# Tuning a nanobody against ribosomal protein uL23

The target is uL23, a protein of the bacterial large ribosomal subunit: MSKFTGELLAYKIIKRPIFTEKANDLLTWNTYVFEVSKDANKFQIRHAIEEIFGVKVTKVNTSNYLGKMRRVRKQVGKTPDWKKAMITVAQGQVIPLFEGM

The starting binder is a nanobody: QVQLQESGGGLVQAGGSLRLSCAGSGRLSSFNAVAWFRQAPGKEREFVSSIYFRADYPVYRDSVKGRFTIARDNAANAVYLQMNSLKPEDTAVYYCAATYAGTRNYYWGQGTQVTVSS

Co-folded model of the target and the binder:
């Protein structure tokens, strides 16, 4: 096989940035929050972030969340389970998240 | 110093399509990412889409997802924004912006007008 091809794994691993009040507080600690694949481990998450953004990751923490039951029209459905990653990058570096500008 | 220039704007009827181009005086591949923003009169500038070059990683604003596609063409030294199913609320000046990895230095183009008539 070849070495990791960041495009494919990154698309499957890093879903979207999270911009909540708590996530914004973590920016003072150079820490960014992303929704990630529930099947991704910390090594895969670190590698995907470094490949996408070209930064050095120093710490990864994850939290798992169960989907919620909700009513959609006349049907009850469960939202998908998901994983949140808190990603700390090297001092002096920034992840340029255009969506939050 | 790389300078960015947008092109491809114009007047189009609702439901129509336009393709915007962001080109640079130097190699765009030296940047880590290019993004599109738009600003309607009297409104704040808002994010539309971005692409991160190392992994060819696209991001979209929810309201354009499925209608707009961002792509890089290294041979043409350009980033394109294909805009389909255009709506009057897409009317704005569209700007491209670029940044290097690990930094907050943004390089902006001059903008191109997109007008979508009802």
């Amino acid at each position: 096989m070849s070495k990791f091809t960041g495009e494919l794994l990154a698309y499957k691993i890093i879903k979207r940035p999270i911009f909540t009040e708590k996530a914004n507080d973590l920016l003072t600690w150079n820490t960014y929050v992303f929704e990630v694949s529930k099947d991704a481990n910390k090594f895969q998450i670190r590698h995907a972030i470094e490949e996408i953004f070209g930064v050095k990751v120093t710490k990864v923490n994850t939290s798992n969340y169960l989907g919620k039951m909700r009513r959609v029209r006349k049907q009850v459905g469960k939202t998908p389970d998901w994983k949140k990653a808190m990603i700390t990058v090297a001092q002096g570096q920034v992840i340029p998240l255009f969506e939050g500008m | 110093q790389v300078q960015l220039q947008e092109s491809g704007g114009g007047l189009v009827q609702a439901g129509g399509s336009l393709r915007l181009s962001c080109a640079g005086s130097g190699r765009l591949s030296s940047f880590n990412a290019v993004a599109w923003f738009r600003q309607a009169p009297g409104k704040e500038r808002e994010f539309v889409s971005s692409i991160y070059f190392r992994a060819d990683y696209p991001v979209y604003r929810d309201s354009v997802k499925g209608r707009f596609t961002i792509a890089r063409d290294n041979a043409a030294n350009a980033v394109y924004l294909q805009m389909n199913s255009l709506k009057p609320e897409d009317t704005a000046v569209y700007y491209c912006a670029a940044t290097y990895a690990g930094t907050r230095n943004y390089y902006w183009g001059q903008g191109t007008q997109v007008t979508v008539s009802s």

The site is largely hydrophobic. Target Phe98 and Met101 meet the nanobody's framework and neighboring CDR residues, target Tyr11, Ile52 and Phe53 meet CDR2, and target Val94 and Pro96 lie along CDR3. The target also presents acidic Glu51 and Glu99.

Every structure and binding effect described here is computed, not measured. Residues are numbered sequentially along each chain, without an antibody numbering scheme. Each variant is built on the best design so far, called the parent.

## 1. Lysine at 54

With lysine in place of Arg54, the variant scores level with the parent, which is kept. Arginine hydrogen-bonds to the backbone of target Glu51 and rests against Glu51 and Gly54. Lysine retains only the packing on Glu51, so the hydrogen bond seems dispensable.

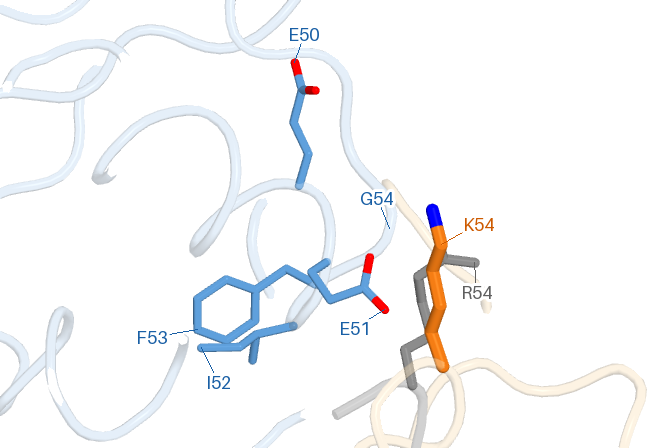
Lysine (orange, new) in place of Arg54 (gray, old), with target Glu51 and Gly54 among the residues in blue. Throughout, dashed lines are the polar contacts of just the one model drawn; the description keeps to bonds found in a majority of the models.

## 2. Positions 32, 54 and 104

Aspartate in place of Asn32, methionine in place of Arg54 and isoleucine in place of Arg104 are predicted to destabilize the complex greatly, and are dropped. The original residues touch target Phe53, Glu51 and Val94, respectively, but the variant cannot be placed reliably. Its more negative charge may suit this site poorly, though no mutation is isolated.

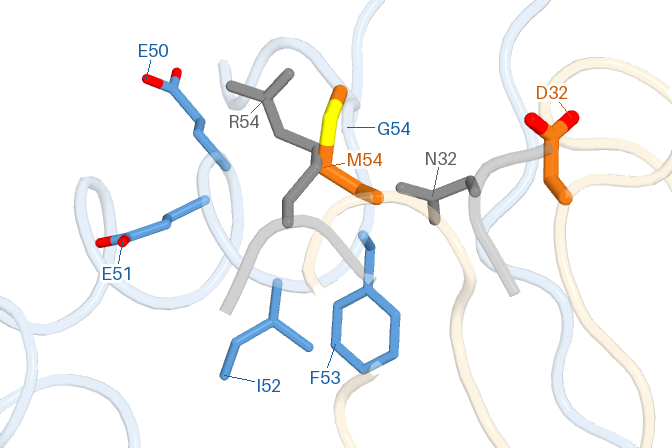
Methionine in place of Arg54 and aspartate in place of Asn32, with target Glu51 and Phe53.

## 3. Positions 55, 56 and 106

Asparagine in place of Ala55, methionine in place of Asp56 and valine in place of Tyr106 together score below the parent, which stays. Position 55 loses target Glu7, position 56 its backbone hydrogen bond to target Tyr11, and position 106 its packing on target Phe98. The backbone bond between binder Gly102 and target Val94 also disappears. Any of these losses could matter.

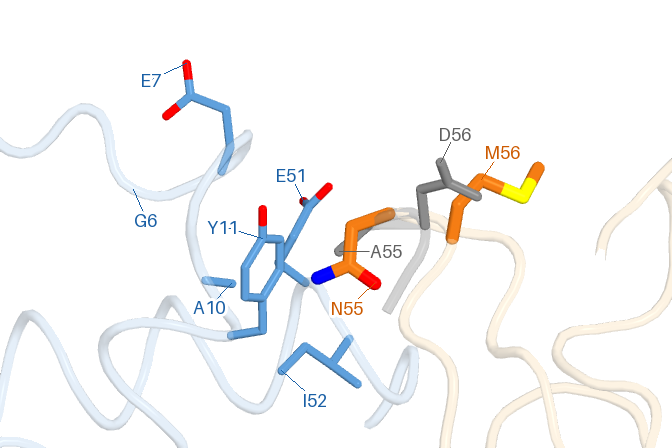
Asparagine in place of Ala55 and methionine in place of Asp56, with target Glu7, Tyr11 and Ile52.

## 4. Isoleucine at 57

Isoleucine in place of Tyr57 leaves predicted binding about the same and is not adopted. Tyrosine's hydrogen bond to the backbone of target Ile14 goes, but isoleucine still leans on target Tyr11 and Ile52, and binder Tyr106 picks up target Pro96. Hydrophobic bulk may be the main requirement here.

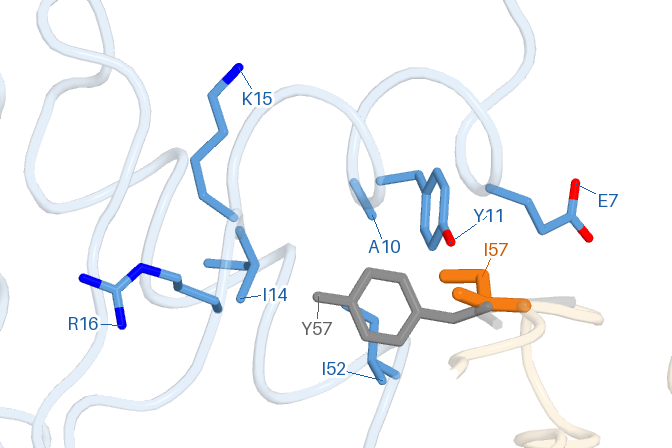
Isoleucine in place of Tyr57, with target Tyr11, Ile14 and Ile52.

## 5. Arginine at 59

With arginine in place of Val59, the nanobody is predicted to bind better and becomes the parent. Valine only grazes target Glu99. Arginine forms a salt bridge with it, hydrogen-bonds to the backbone of target Leu97 and lies against Pro17. Its reach and positive charge probably explain the gain, although contacts at binder Asn32 and Tyr57 also rearrange.

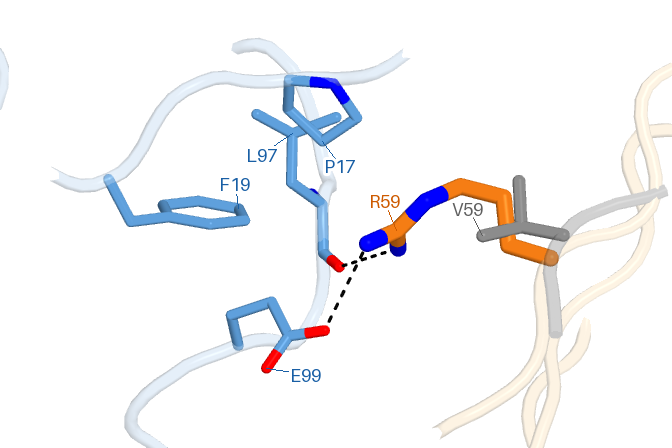
Arginine in place of Val59, with target Pro17, Leu97 and Glu99.

## 6. Lysine at 54 on the new parent

Lysine in place of Arg54 again scores about even, and the parent stands. Here arginine rests on target Gly54, whereas lysine just brushes target Glu51. That packing appears to contribute little.

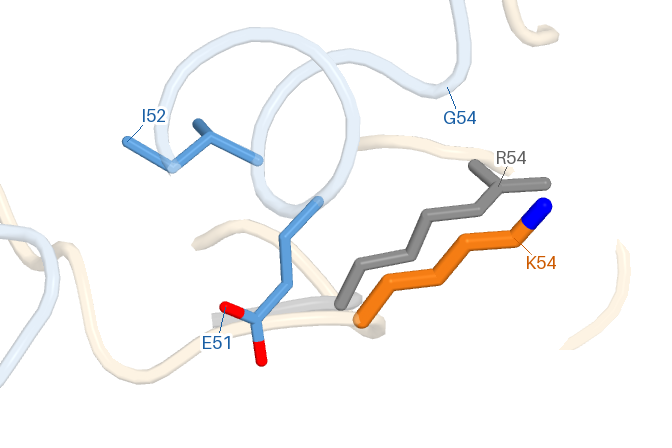
Lysine in place of Arg54, with target Glu51, Ile52 and Gly54.

## 7. Positions 50, 52 and 57

Arginine in place of Ser50, lysine in place of Tyr52 and valine in place of Tyr57 score far below the parent and are discarded. The parent's residues cover much of the hydrophobic site, including target Tyr11, Ile52, Phe53 and Phe98. The variant has no dependable modelled position, plausibly because it removes aromatic rings and brings charges to a nonpolar surface.

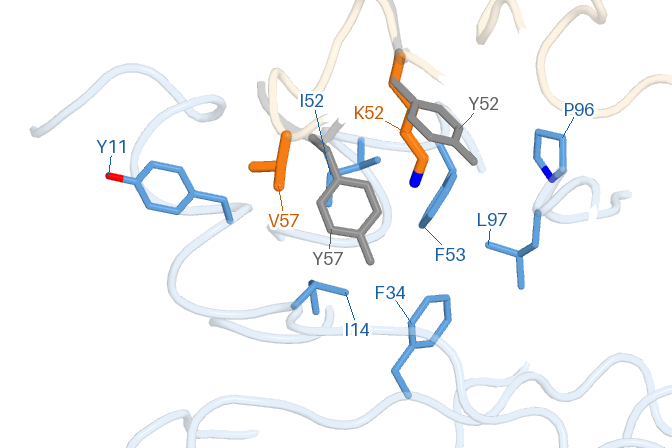
Lysine in place of Tyr52 and valine in place of Tyr57, overlaid on the parent's pose, with target Tyr11, Ile52 and Phe53.

## 8. Tyrosine at 32

Tyrosine in place of Asn32 is predicted to destabilize the complex severely, so asparagine stays. It hydrogen-bonds to the backbone of target Ile52 and sits against Phe53. A large ring may not fit there, but the variant's placement is too uncertain to tell.

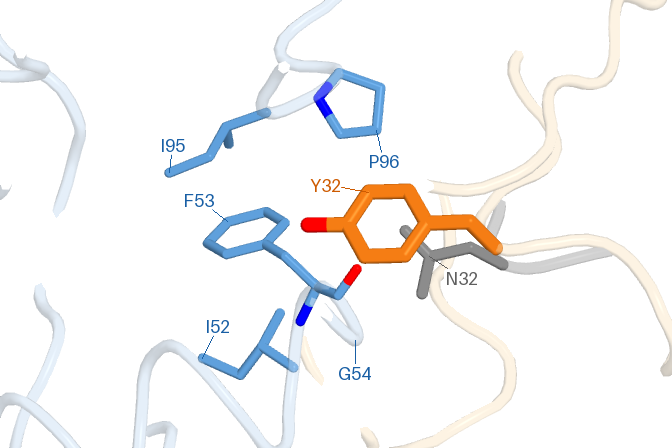
Tyrosine in place of Asn32, overlaid on the parent's pose, with target Ile52 and Phe53.

## 9. Threonine at 101

Threonine in place of Ala101 roughly ties with the parent and is not kept. Both side chains touch target Gly54, while binder Asn32 shifts its hydrogen bond from the backbone of target Ile52 to that of Phe53. The extra bulk seems tolerated but finds no new partner.

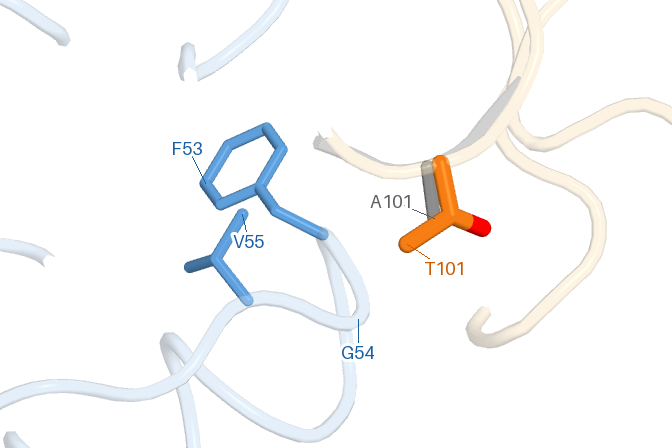
Threonine in place of Ala101, with target Phe53, Gly54 and Val55.

## 10. Valine at 99

Valine in place of Thr99 is predicted to stabilize the complex, giving a new parent. Both residues nestle against target Pro96 and Phe98. Valine has nearly threonine's shape, with a methyl replacing the hydroxyl, so the likely benefit is a better chemical match to these nonpolar neighbors.

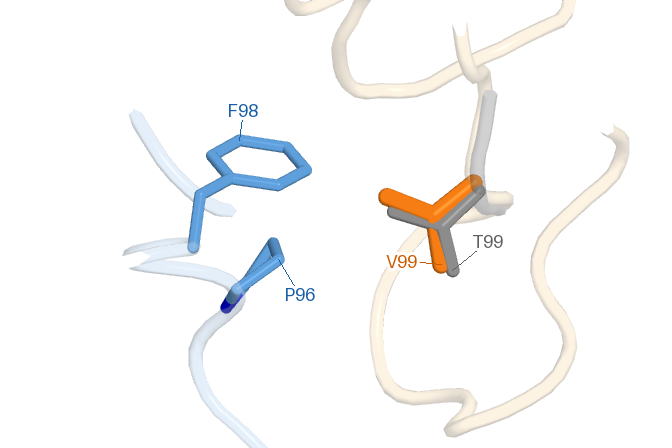
Valine in place of Thr99, with target Pro96 and Phe98.

## 11. Methionine at 31

With methionine in place of Phe31, the variant is predicted to bind worse and is set aside. Neither residue touches the target consistently. Elsewhere, binder Arg59 trades target Pro17 and Leu97 for Lys15 and Arg16. The effect may be indirect, perhaps through the shape of CDR1.

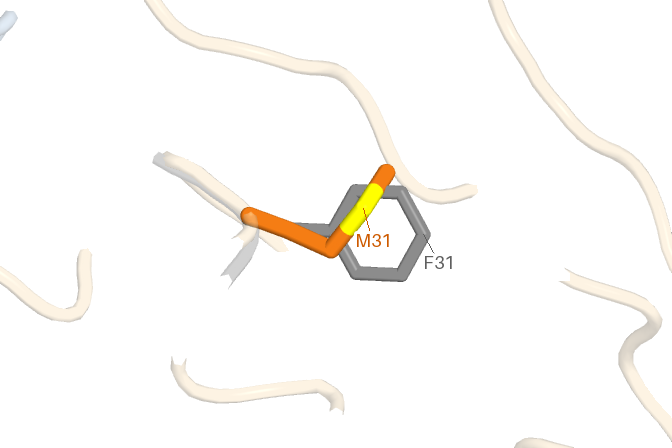
Methionine in place of Phe31, with no target residue near enough to draw.

## 12. Positions 33, 57 and 102

Proline in place of Ala33, phenylalanine in place of Tyr57 and asparagine in place of Gly102 score far below the parent, which remains. In the parent, Ala33 touches target Phe98, Tyr57 sits among target Tyr11, Ile14, Ile52 and Phe53, and Gly102 pairs backbones with target Val94. No trustworthy complex emerges for the variant. Adding proline and removing glycine both restrict the backbone, which could distort the loops.

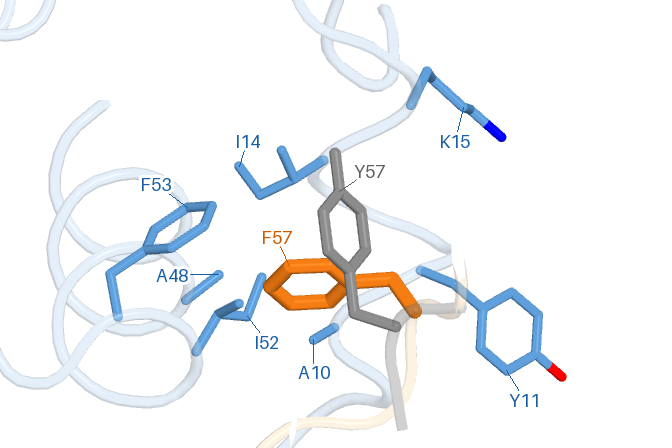
Phenylalanine in place of Tyr57, overlaid on the parent's pose, with target Tyr11, Ile14, Ile52 and Phe53.

## 13. Serine at 103

Serine in place of Thr103 gives a variant predicted to bind much worse, so the parent holds. Threonine skims target Val94, and serine skims Val94 and Pro96. Farther away, binder Arg59 loses its bond to the backbone of target Leu97, and binder Trp108 loses target Met101. The local contacts do not explain so large a drop.

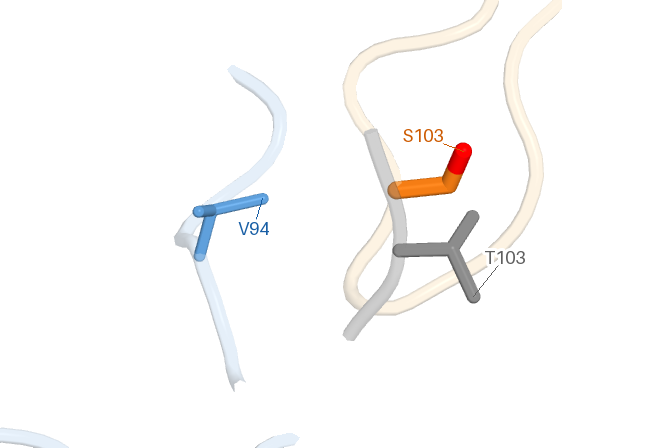
Serine in place of Thr103, with target Val94.

## 14. Glycine at 50

Predicted binding hardly changes with glycine in place of Ser50, and serine is retained. Glycine gives up serine's contact with target Phe98, which suggests that this contact is a minor one.

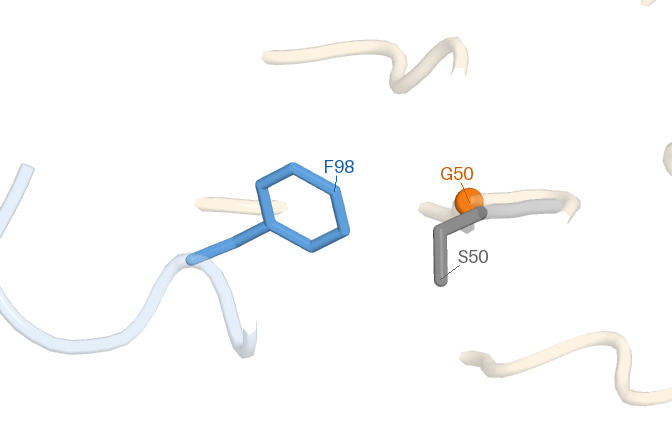
Glycine in place of Ser50, with target Phe98.

## 15. Positions 31, 54 and 103

Methionine in place of Phe31, lysine in place of Arg54 and serine in place of Thr103 score far below the parent and are not carried forward. Position 31 stays off the target and 103 at its fringe, while 54 loses its bond to the backbone of target Glu51. Binder Tyr57 and Arg59 exchange some packing for hydrogen bonds. The result is consistent with the separate setbacks at 31 and 103.

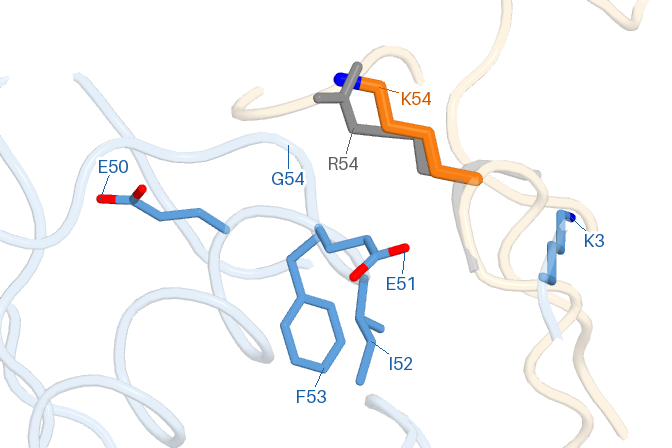
Lysine in place of Arg54, with target Glu51, Ile52 and Gly54.

## 16. Positions 33, 50 and 57

Aspartate in place of Ala33, methionine in place of Ser50 and tryptophan in place of Tyr57 are predicted to destabilize the complex sharply, leaving the parent unchanged. Binder positions 33, 50 and 52 all lose target Phe98, with methionine meeting Met101 instead. Tryptophan keeps target Tyr11 and Ile52 but loses Ile14 and Phe53. Disrupted packing around Phe98 is a plausible cause.

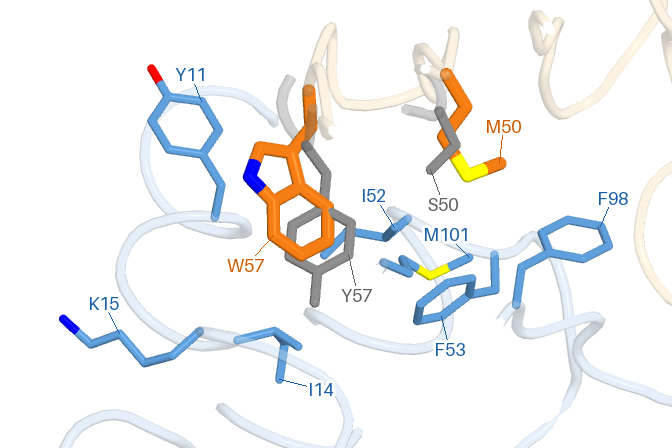
Tryptophan in place of Tyr57 and methionine in place of Ser50, with target Tyr11, Ile52, Phe98 and Met101.

## 17. Threonine at 54

Threonine in place of Arg54 scores far below the parent and is dropped. It keeps the hydrogen bond to the backbone of target Glu51 and adds one to that of Ile52, but loses arginine's packing on Ile52 and Gly54. Binder Arg59 also leaves target Pro17 and Leu97 and approaches the like charge of target Arg16. Since lysine is tolerated, length or positive charge may matter more at 54 than hydrogen bonding.

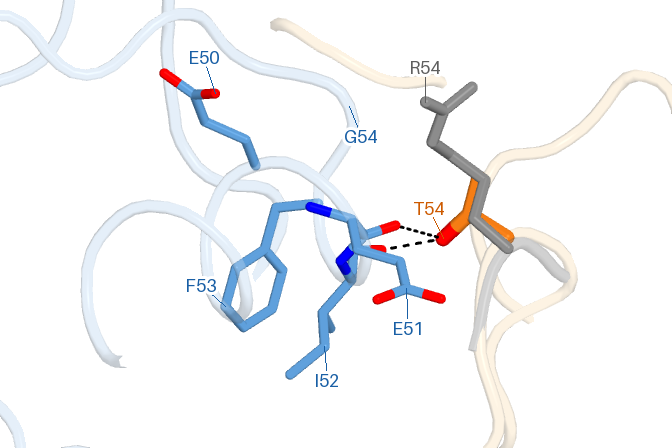
Threonine in place of Arg54, with target Glu51, Ile52 and Gly54.

## 18. Positions 54, 58 and 103

With lysine in place of Arg54, leucine in place of Pro58 and serine in place of Thr103, the variant is predicted to bind better and becomes the parent. Lysine reduces arginine's contacts to a light touch on target Glu51, position 58 has no lasting contact before or after, and 103 remains peripheral. Binder Arg59 moves its hydrogen bond from the backbone of target Leu97 to that of Lys15, and adds packing on Arg16 and Glu99.

Leucine is never tested alone, so the credit belongs to the combination. The contacts do not clearly explain why serine at 103, so costly alone, is acceptable here.

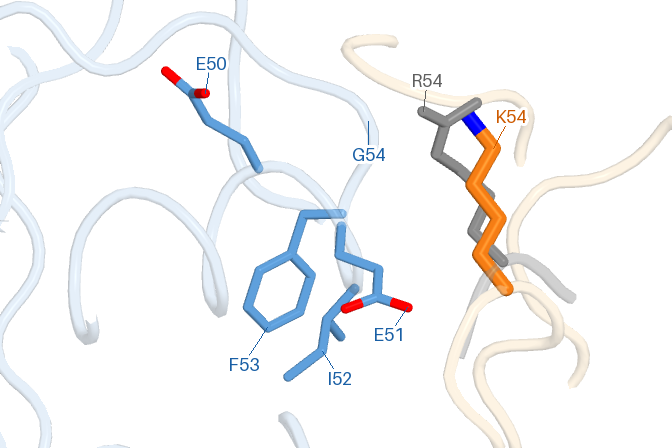
Lysine in place of Arg54, with target Glu50 through Gly54.

## The final design

Variant 18 is the best overall, carrying Lys54, Leu58, Arg59, Val99 and Ser103. It scores far above the start, and its interface is predicted with confidence.

Its sequence is: QVQLQESGGGLVQAGGSLRLSCAGSGRLSSFNAVAWFRQAPGKEREFVSSIYFKADYLRYRDSVKGRFTIARDNAANAVYLQMNSLKPEDTAVYYCAAVYAGSRNYYWGQGTQVTVSS

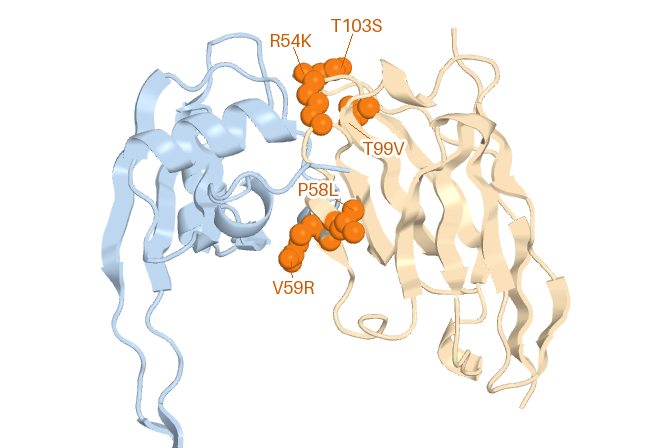
The final complex, with the target pale blue, the binder pale orange and side chains that differ from the start as orange spheres.

## What uL23 wants from a binder

The predictions favor a nonpolar cradle for target Pro96, Phe98 and Met101, built from binder Ala33, Ala35, Phe37, Phe47, Tyr52, Tyr106 and Trp108, with valine preferred over threonine at 99. They also favor arginine at binder position 59, within reach of target Glu99 and nearby backbone.

Elsewhere on the binder, position 57 accepts tyrosine or isoleucine against target Tyr11 and Ile52, and position 54 fares best with a long, positive side chain. Small residues suffice at 50 and 101, while Asn32 and Gly102 supply hydrogen bonds to the target's backbone.

The predictions argue against tyrosine at 32, threonine at 54 and methionine at 31. Charged residues beside target Phe98 also look risky, though that evidence comes only from combined mutations. Serine at binder position 103 is best avoided on its own, and is favored here only alongside Lys54 and Leu58.